What is the target? It is shikimate kinase from Agromyces badenianii, an enzyme that uses ATP to phosphorylate shikimate on the route to aromatic amino acids. The chain modelled here may be one domain of it.

Target sequence: MPIVLVGPMGAGKSRVGHRLAESVGAPFIDTDLRIIERYGPIEEIFEREGEEYFRIVEREVVAEALREEAVISLGGGAVLHADTRDDLAGLPVVWLKVSASAVAPRLVGGNRPLLADGGIERWSAILAQRRPVYEAVAKYSIDTSRRSVARIVDDITGHFGGTR

What does the site look like? It is a mixed surface. Acidic residues (D32, E43, E44, E47, E51, E58) lie near greasy ones (M9, I42, F46, F54, L107, L114, L115), and basic residues (K13, R15, R106, R112, R122, R130) are spread among them.

What is set against it? A minibinder of 71 residues, folded as three helices. Helix 2 runs through the middle of the interface, with helices 1 and 3 on either side.

Starting binder: SDAEIERLERRLSELMQKAPARVSDYAVERVMERYIRLNDFMREASSDSDEEIRRELRSIIRFAEVLLRNA

Predicted starting complex, target first:
């Protein structure tokens, strides 16, 4: 049975996922890297085929990954696909939360905002629309803003492993 | 430290300032995630990582350019 990590950009899905996989003795699968391995760089997919095709590719790769015994990290928008949400319903899904204040300094390069509206406002708007979806699919959530990766992994393993 | 890194960051900022209204949230999220990961790497990295930073910045810039062309 996989353990699945969902959450917004900046939540640490890759860092937590890698460490969690080590802790439980399972492989780590980043579905974005699986897409890149099979189809090439994401920007090239967008250039040749567009966003809608990329979403189909993402759905296919996620569906395959979810059948494996692994810790699996999903792209932040993968949960937007209804079939992906159906696949998640019976799985141990963890929502990694992160605060706007923790993300904001990581969106600034050389004192310039990355986006016209300050970056963090766009980030917050995306999360506001995504939050009900993460709430619906997740079995557990944990805030990563002020916790070490080691502490986050301990909490997740305690939650799912403590019932044994 | 690197004038090229500063120039690339300026270029990316300019592209993303044009992009928000024309580019989907789904696509913007992907650019933002790559930059957050790169910024985290830069804060942890030694000065001998500049080539890796430049390479990733050029890749993110190419992605932003593609998104603007498709919009």

How far can the results be trusted? Every structure and every outcome here is computed from a predicted interface, and no experiment has confirmed any of them. Each step is compared with the working design, meaning the best binder so far, and a mutation is kept only if it improves on that design.

The first step makes two mutations on helix 3, R62A/F63L. In the starting binder, R62 lies against the target's E43 and E44 and forms salt bridges with its E44 and E47, while F63 packs on the target's I42, E43 and F46. Does R62A/F63L weaken the interaction between the binder and the target?

No, the predicted interaction is essentially unaffected, and the working design stays as it is. A62 keeps only a contact with the target's E43, but L63 still reaches all three of F63's partners. Leucine is also greasy, which may be why it can stand in for the ring here.

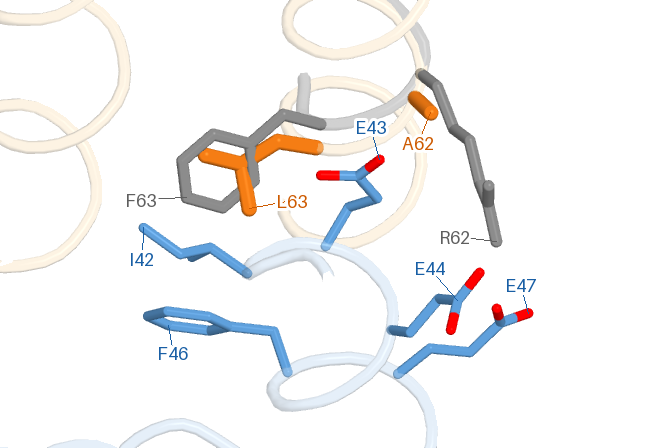
Close-up of R62A/F63L, with the old side chains in gray, the new ones in orange and the target's I42, E43, E44, F46 and E47 in blue. Only one of the repeated predictions is pictured each time, with dashes for its possible hydrogen bonds; a bond that most other predictions lack is treated as absent in the text.

The next step moves to helix 2 with E33V/R34K. The binder's E33 packs on the target's M9 and pairs with its K13, but also sits near the like-charged D32. R34 forms a salt bridge with the target's E43. Would the E33V/R34K variant outcompete the working design for the target?

Plausibly not; the two are predicted to be evenly matched, so neither mutation is kept. V33 still packs on the target's M9 without the salt bridge, and K34 still pairs with its E43. The charge pair with the target's K13 seems to contribute little.

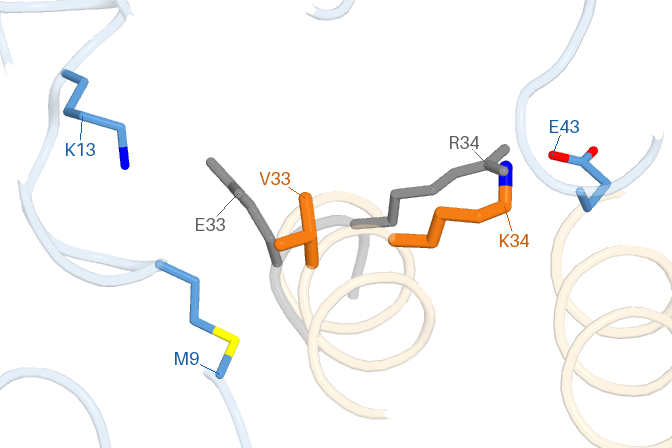
Close-up of E33V/R34K beside the target's M9, K13 and E43.

Further along helix 2, the step is R43H/E44R. The binder's R43 hydrogen-bonds through its side chain to the backbone of the target's P105, and the binder's E44 forms a salt bridge with the target's R15. Can R43H/E44R be regarded as beneficial for engagement of the target?

No, it is predicted to be inconsequential, and the working design is unchanged. H43 has no lasting contact with the target, and R44 now places a positive charge near the target's R15. Losing both contacts at no visible cost suggests that this end of the helix matters little.

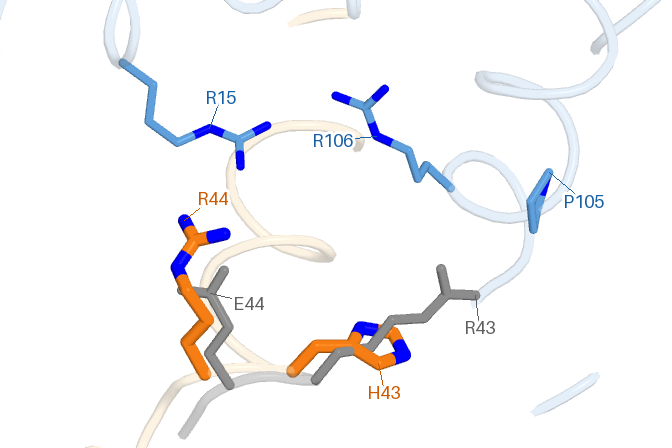
Close-up of R43H/E44R beside the target's R15, P105 and R106.

Now Y26M/E33K, both on helix 2. Y26 packs on the target's F46, E51, F54, R55 and G77 and hydrogen-bonds to its E58. E33 is as before: against the target's M9, paired with K13 and near D32. Does Y26M/E33K weaken the interaction between the binder and the target?

Yes, it is predicted to weaken the interaction, and both mutations are dropped. M26 keeps the target's E51, F54 and R55 but loses F46, G77 and the hydrogen bond to E58. K33 stays on M9 and pairs with the target's D32 instead of K13. Methionine has neither the ring nor the hydroxyl of tyrosine, a likely part of the loss, though the step cannot separate the two mutations.

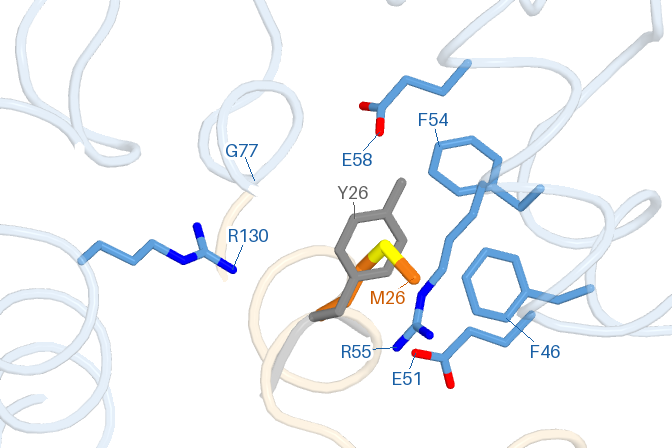
Close-up of Y26M beside the target's F46, E51, F54, R55, E58, G77 and R130.

On helix 1, the step is S13D. S13 makes a side-chain hydrogen bond to the backbone of the target's P113. Would the S13D variant outcompete the working design for the target?

Plausibly not; they look evenly matched in the prediction, and S13 stays. D13 gains a salt bridge with the target's R112, packing on L114 and hydrogen bonds to the backbone of L115 and A116. The fuller set of contacts brings no predicted gain, perhaps because a charged side chain gives up favorable contact with water to make them.

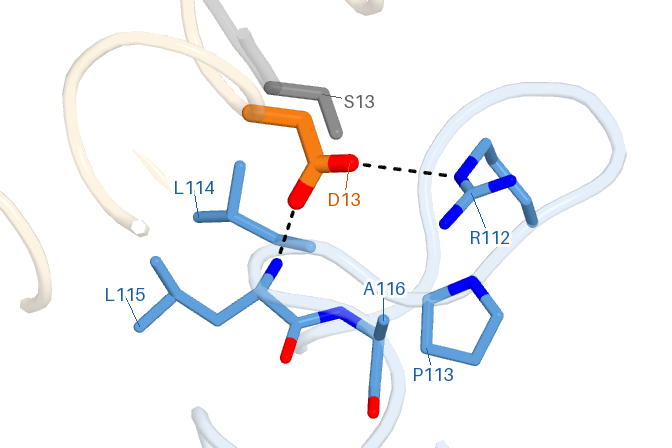
Close-up of S13D beside the target's R112, P113, L114, L115 and A116.

The next step, M32N/E44Q, returns to helix 2. M32 packs on the target's M9, L107, L115 and G119, and the binder's E44 pairs with the target's R15. Can M32N/E44Q be regarded as beneficial for engagement of the target?

No, it is predicted to be detrimental, and the working design keeps both original residues. N32 touches only the target's M9 and L115, and Q44 has no steady contact. A polar asparagine suits a greasy patch less well than methionine, so M32N is the likelier culprit, but the two mutations are not tested apart.

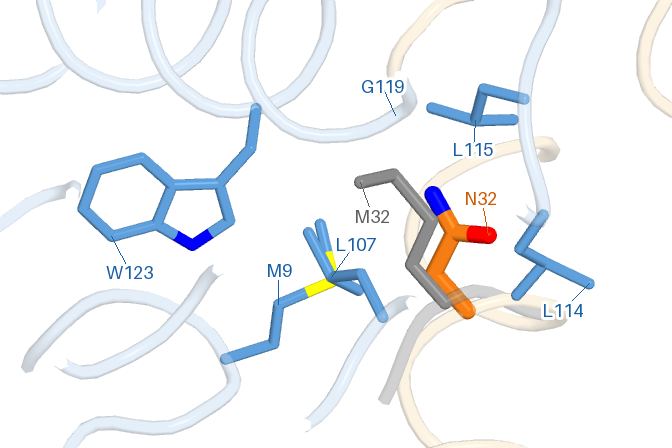
Close-up of M32N beside the target's M9, L107, L114, L115, G119 and W123.

R34K now comes by itself. In the working design, R34 forms a salt bridge with the target's E43. Does R34K weaken the interaction between the binder and the target?

No, the interaction is predicted to be essentially unaffected, and R34 remains. This time K34 makes no steady contact with the target. Since the result is level with or without that salt bridge, the pair probably adds little.

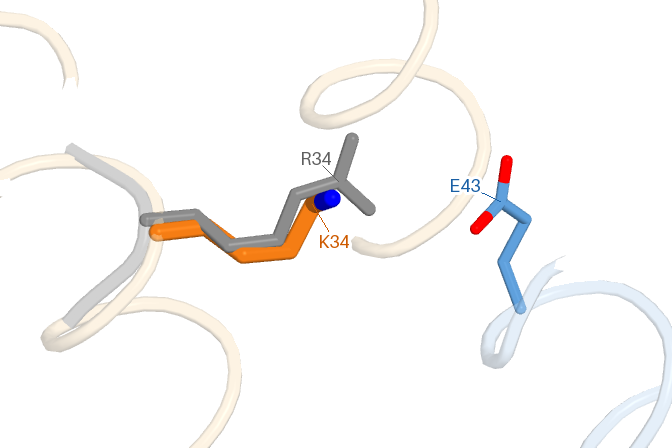
Close-up of R34K beside the target's E43.

Helix 1 is next, with Q17L/P20I. Q17 packs on the target's A116, while P20 makes a hydrogen bond to the target's R122 through its own backbone. Would the Q17L/P20I variant outcompete the working design for the target?

Yes, plausibly it would: the prediction is plainly better, and both mutations are carried forward. L17 packs on the target's L115. I20 keeps the backbone hydrogen bond to R122 and adds packing on G119 and R122. More greasy surface against this part of the target is a reasonable explanation, though how much each mutation contributes is unknown.

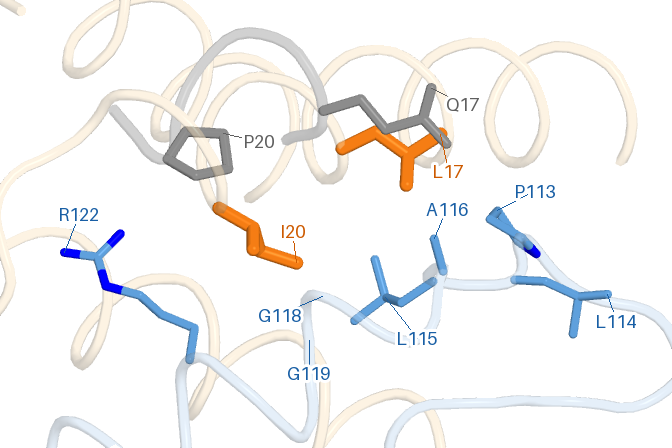
Close-up of Q17L/P20I beside the target's P113, L114, L115, A116, G118, G119 and R122.

With L17 and I20 in place, the step is S24N, in the loop between helices 1 and 2. S24 hydrogen-bonds to the target's E51. Can S24N be regarded as beneficial for engagement of the target?

Yes, it is predicted to be beneficial, by a plain margin, and N24 joins the working design. N24 makes the same hydrogen bond to the target's E51, and elsewhere the binder's Y35 regains one to the backbone of G109. Asparagine's larger polar side chain may suit this spot better, but the contacts alone do not account for the gain.

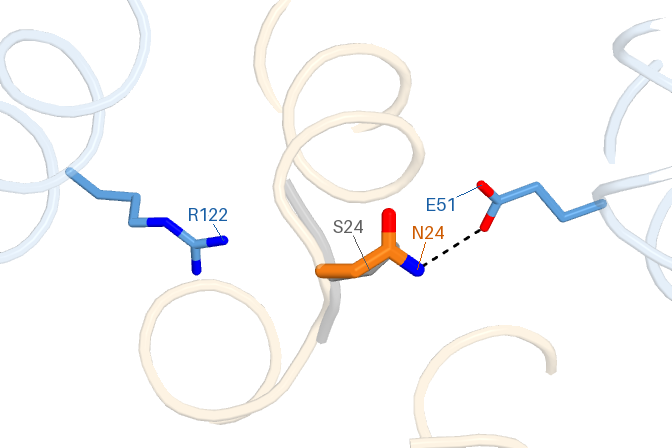
Close-up of S24N beside the target's E51 and R122.

Near the start of helix 1, the step is E9Q. In the working design, E9 makes a side-chain hydrogen bond to the backbone of the target's G110. Does E9Q weaken the interaction between the binder and the target?

Yes, it is predicted to weaken the interaction by a large margin, and E9 stays. Q9 packs on the target's G109 instead. Farther off, V23 loses its backbone hydrogen bond to the target's R122 and N24 its bond to E51, while L12, S13 and M16 gain contacts. Glutamine lacks glutamate's negative charge, which may matter with the target's R112 nearby, but the contacts do not fully explain so large a drop.

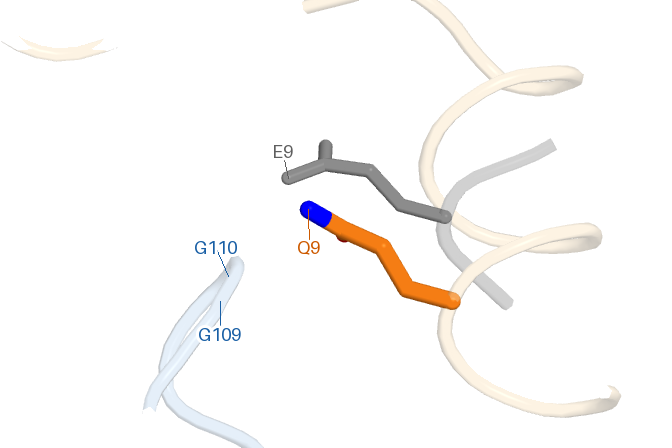
Close-up of E9Q beside the target's G109 and G110.

S13D returns, now in the improved background, where S13 packs on the target's R112. Would the S13D variant outcompete the working design for the target?

Plausibly not; the prediction again puts them level, and serine is kept. D13 packs on the target's R112 and L115 but forms no salt bridge. The position seems indifferent to this change.

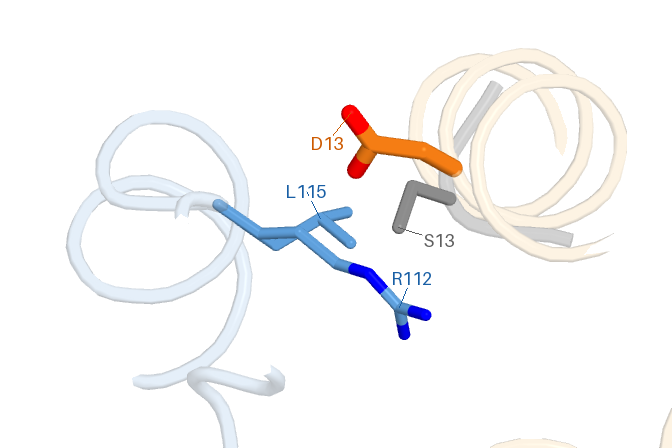
Close-up of S13D beside the target's R112 and L115.

The same mutation is then paired with one on helix 2, as S13D/E33D. S13 packs on the target's R112; E33 packs on the target's M9, pairs with K13 and lies near D32. Can S13D/E33D be regarded as beneficial for engagement of the target?

No, it is predicted to be inconsequential, and neither mutation is adopted. D13 now does form a salt bridge with the target's R112, along with packing on R112 and L115. D33 still packs on M9 and sits near D32 but loses K13, perhaps because aspartate is shorter. One charge pair is gained and another lost, with no net change predicted.

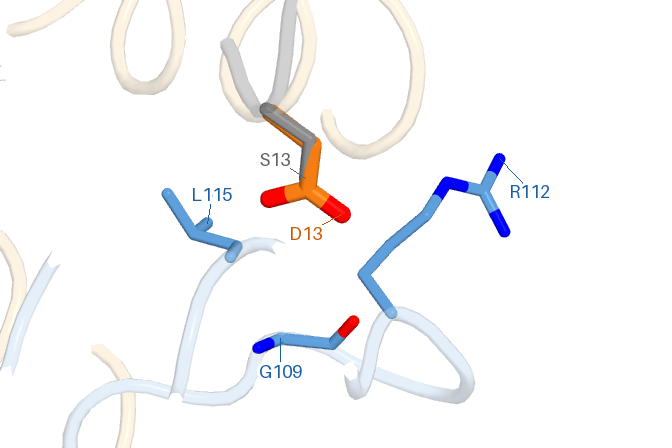
Close-up of S13D beside the target's G109, R112 and L115.

E33D is then tried alone. E33 has the same partners as before: the target's M9 and K13, with D32 close by. Does E33D weaken the interaction between the binder and the target?

No, the interaction is predicted to be essentially unaffected, and E33 stays. D33 keeps its packing on the target's M9 and again loses the salt bridge with K13. That fits the earlier hint that this charge pair carries little weight.

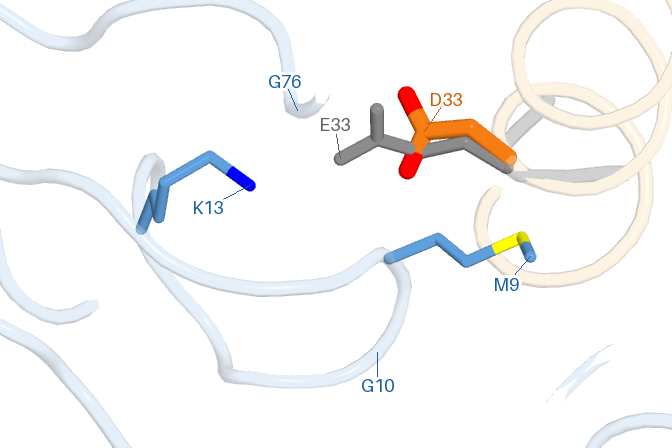
Close-up of E33D beside the target's M9, G10, K13 and G76.

Back on helix 3, the step is R62Q. R62 packs on the target's E43 and E44 and forms salt bridges with its E44 and E47. Would the R62Q variant outcompete the working design for the target?

Plausibly not; they are predicted to be evenly matched, and arginine remains. Q62 packs on the target's E43 and replaces the salt bridges with a hydrogen bond to E47. A neutral polar group seems to be enough here, so the positive charge looks dispensable.

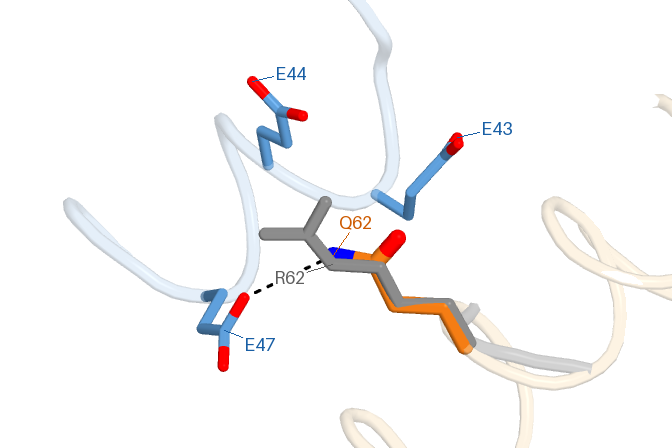
Close-up of R62Q beside the target's E43, E44 and E47.

R37H/E44L changes two helix 2 residues that have little to do with the target: R37 only grazes its D30, and the binder's E44 only grazes its R15. Can R37H/E44L be regarded as beneficial for engagement of the target?

No, it is predicted to be inconsequential, and the working design does not change. Neither H37 nor L44 makes a steady contact, and the binder's Y35 loses its hydrogen bond to the backbone of G109. With so little contact to begin with, there is probably little to lose.

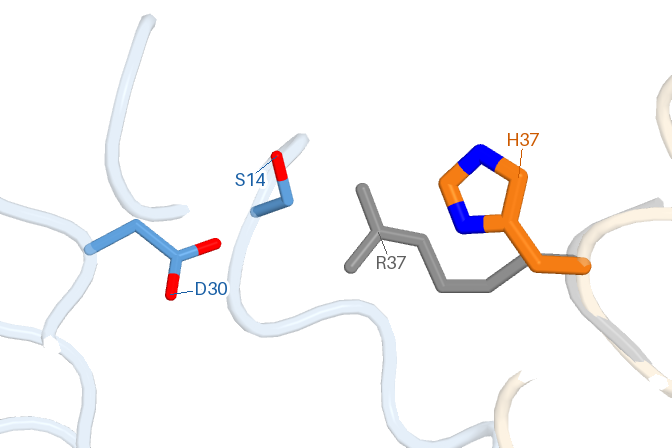
Close-up of R37H beside the target's S14 and D30.

R37H follows without its partner. R37 still has only its faint contact with the target's D30. Does R37H weaken the interaction between the binder and the target?

No, the interaction is predicted to be essentially unaffected, and R37 is retained. H37 makes no steady contact. Elsewhere, E9 forms a salt bridge with the target's R112, and Y35 hydrogen-bonds to R112 rather than to the backbone of G109. Position 37 itself appears too marginal to matter.

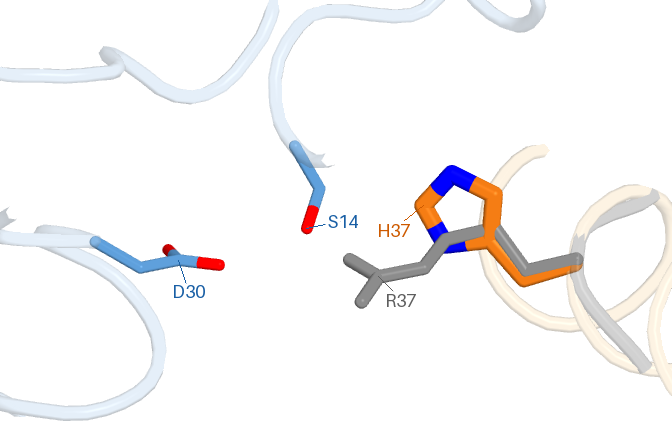
Close-up of R37H beside the target's S14 and D30.

Also on helix 2, the step is Y35K. Y35 packs on the target's L107 and L115 and makes a side-chain hydrogen bond to the backbone of G109. Would the Y35K variant outcompete the working design for the target?

Plausibly not; the prediction finds them level, so tyrosine stays. K35 has no steady contact with the target. Nearby, N39 gains a hydrogen bond to the backbone of the target's L107, and R43 packs on R106. Those gains may make up for the lost ring, though the contacts do not settle it.

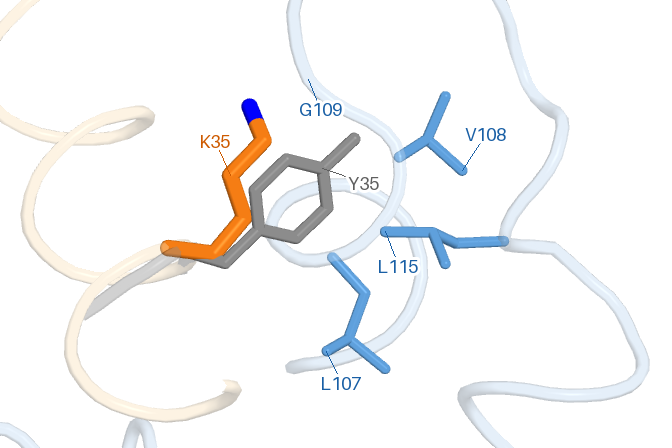
Close-up of Y35K beside the target's L107, V108, G109 and L115.

On helix 3, the step is V66I. V66 packs on the target's F46 and E47. Can V66I be regarded as beneficial for engagement of the target?

No, it is predicted to be inconsequential, and valine stays. I66 packs on the target's E43 as well as F46 and E47. The slightly larger side chain fits but brings no predicted advantage, so valine probably fills this spot well enough.

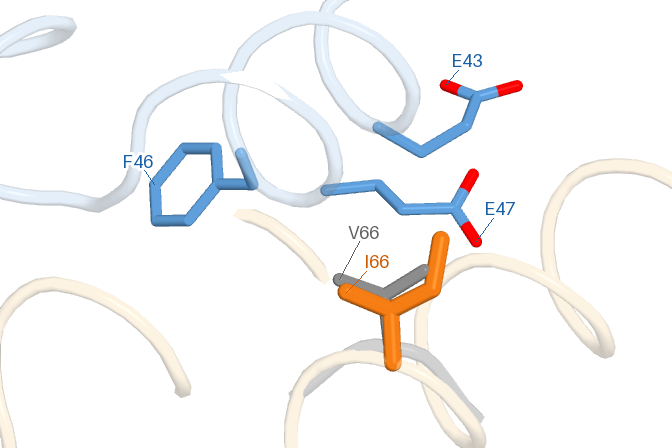
Close-up of V66I beside the target's E43, F46 and E47.

Which design comes out best? It is the starting binder with Q17L, P20I and S24N, and it is predicted to engage the target far better than the start does.

Final binder: SDAEIERLERRLSELMLKAIARVNDYAVERVMERYIRLNDFMREASSDSDEEIRRELRSIIRFAEVLLRNA

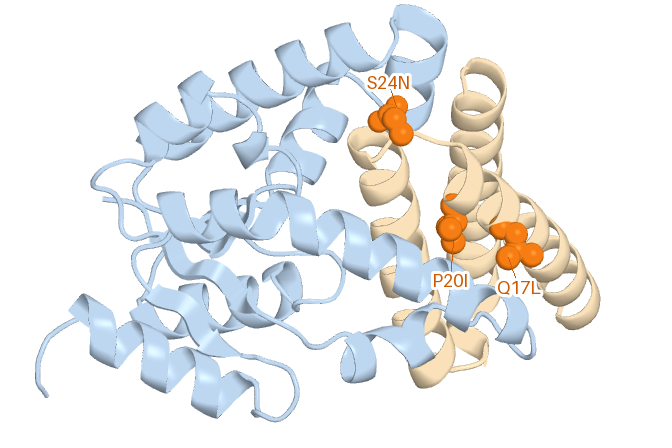
The whole final complex, with the target in pale blue, the binder in pale orange and the side chains that differ from the start as orange spheres.

What does this target want from a binder? The predictions favor greasy side chains on helix 1 facing the target's L115, G119 and R122, as L17 and I20 provide together. They favor asparagine over serine at position 24, beside the target's E51, and an acid at position 9, near G110 and R112.

On helix 2, they lean toward keeping Y26, which combines a ring against the target's F54 and R55 with a hydrogen bond to E58, and M32, a greasy contact for M9 and G119. Both lessons are tentative, because each residue was replaced only alongside another. The salt bridges from D25 to the target's R122, E29 to R130, R30 to D32 and E58, and D40 to R106 run through the whole model, but no step tests them.

Where is there freedom? Positions 13, 33, 34, 35, 37, 62 and 66 each accept at least one replacement with no predicted change, and F63L is tolerated alongside R62A. Position 44 accepts arginine or leucine in paired steps.

What is best avoided? Above all, removing the negative charge at position 9. Replacing M32 with a polar residue, or Y26 with one that lacks its ring and hydroxyl, also looks risky. Nor is an extra salt bridge a reliable gain: S13D forms one with the target's R112 in some models, yet is never predicted to help.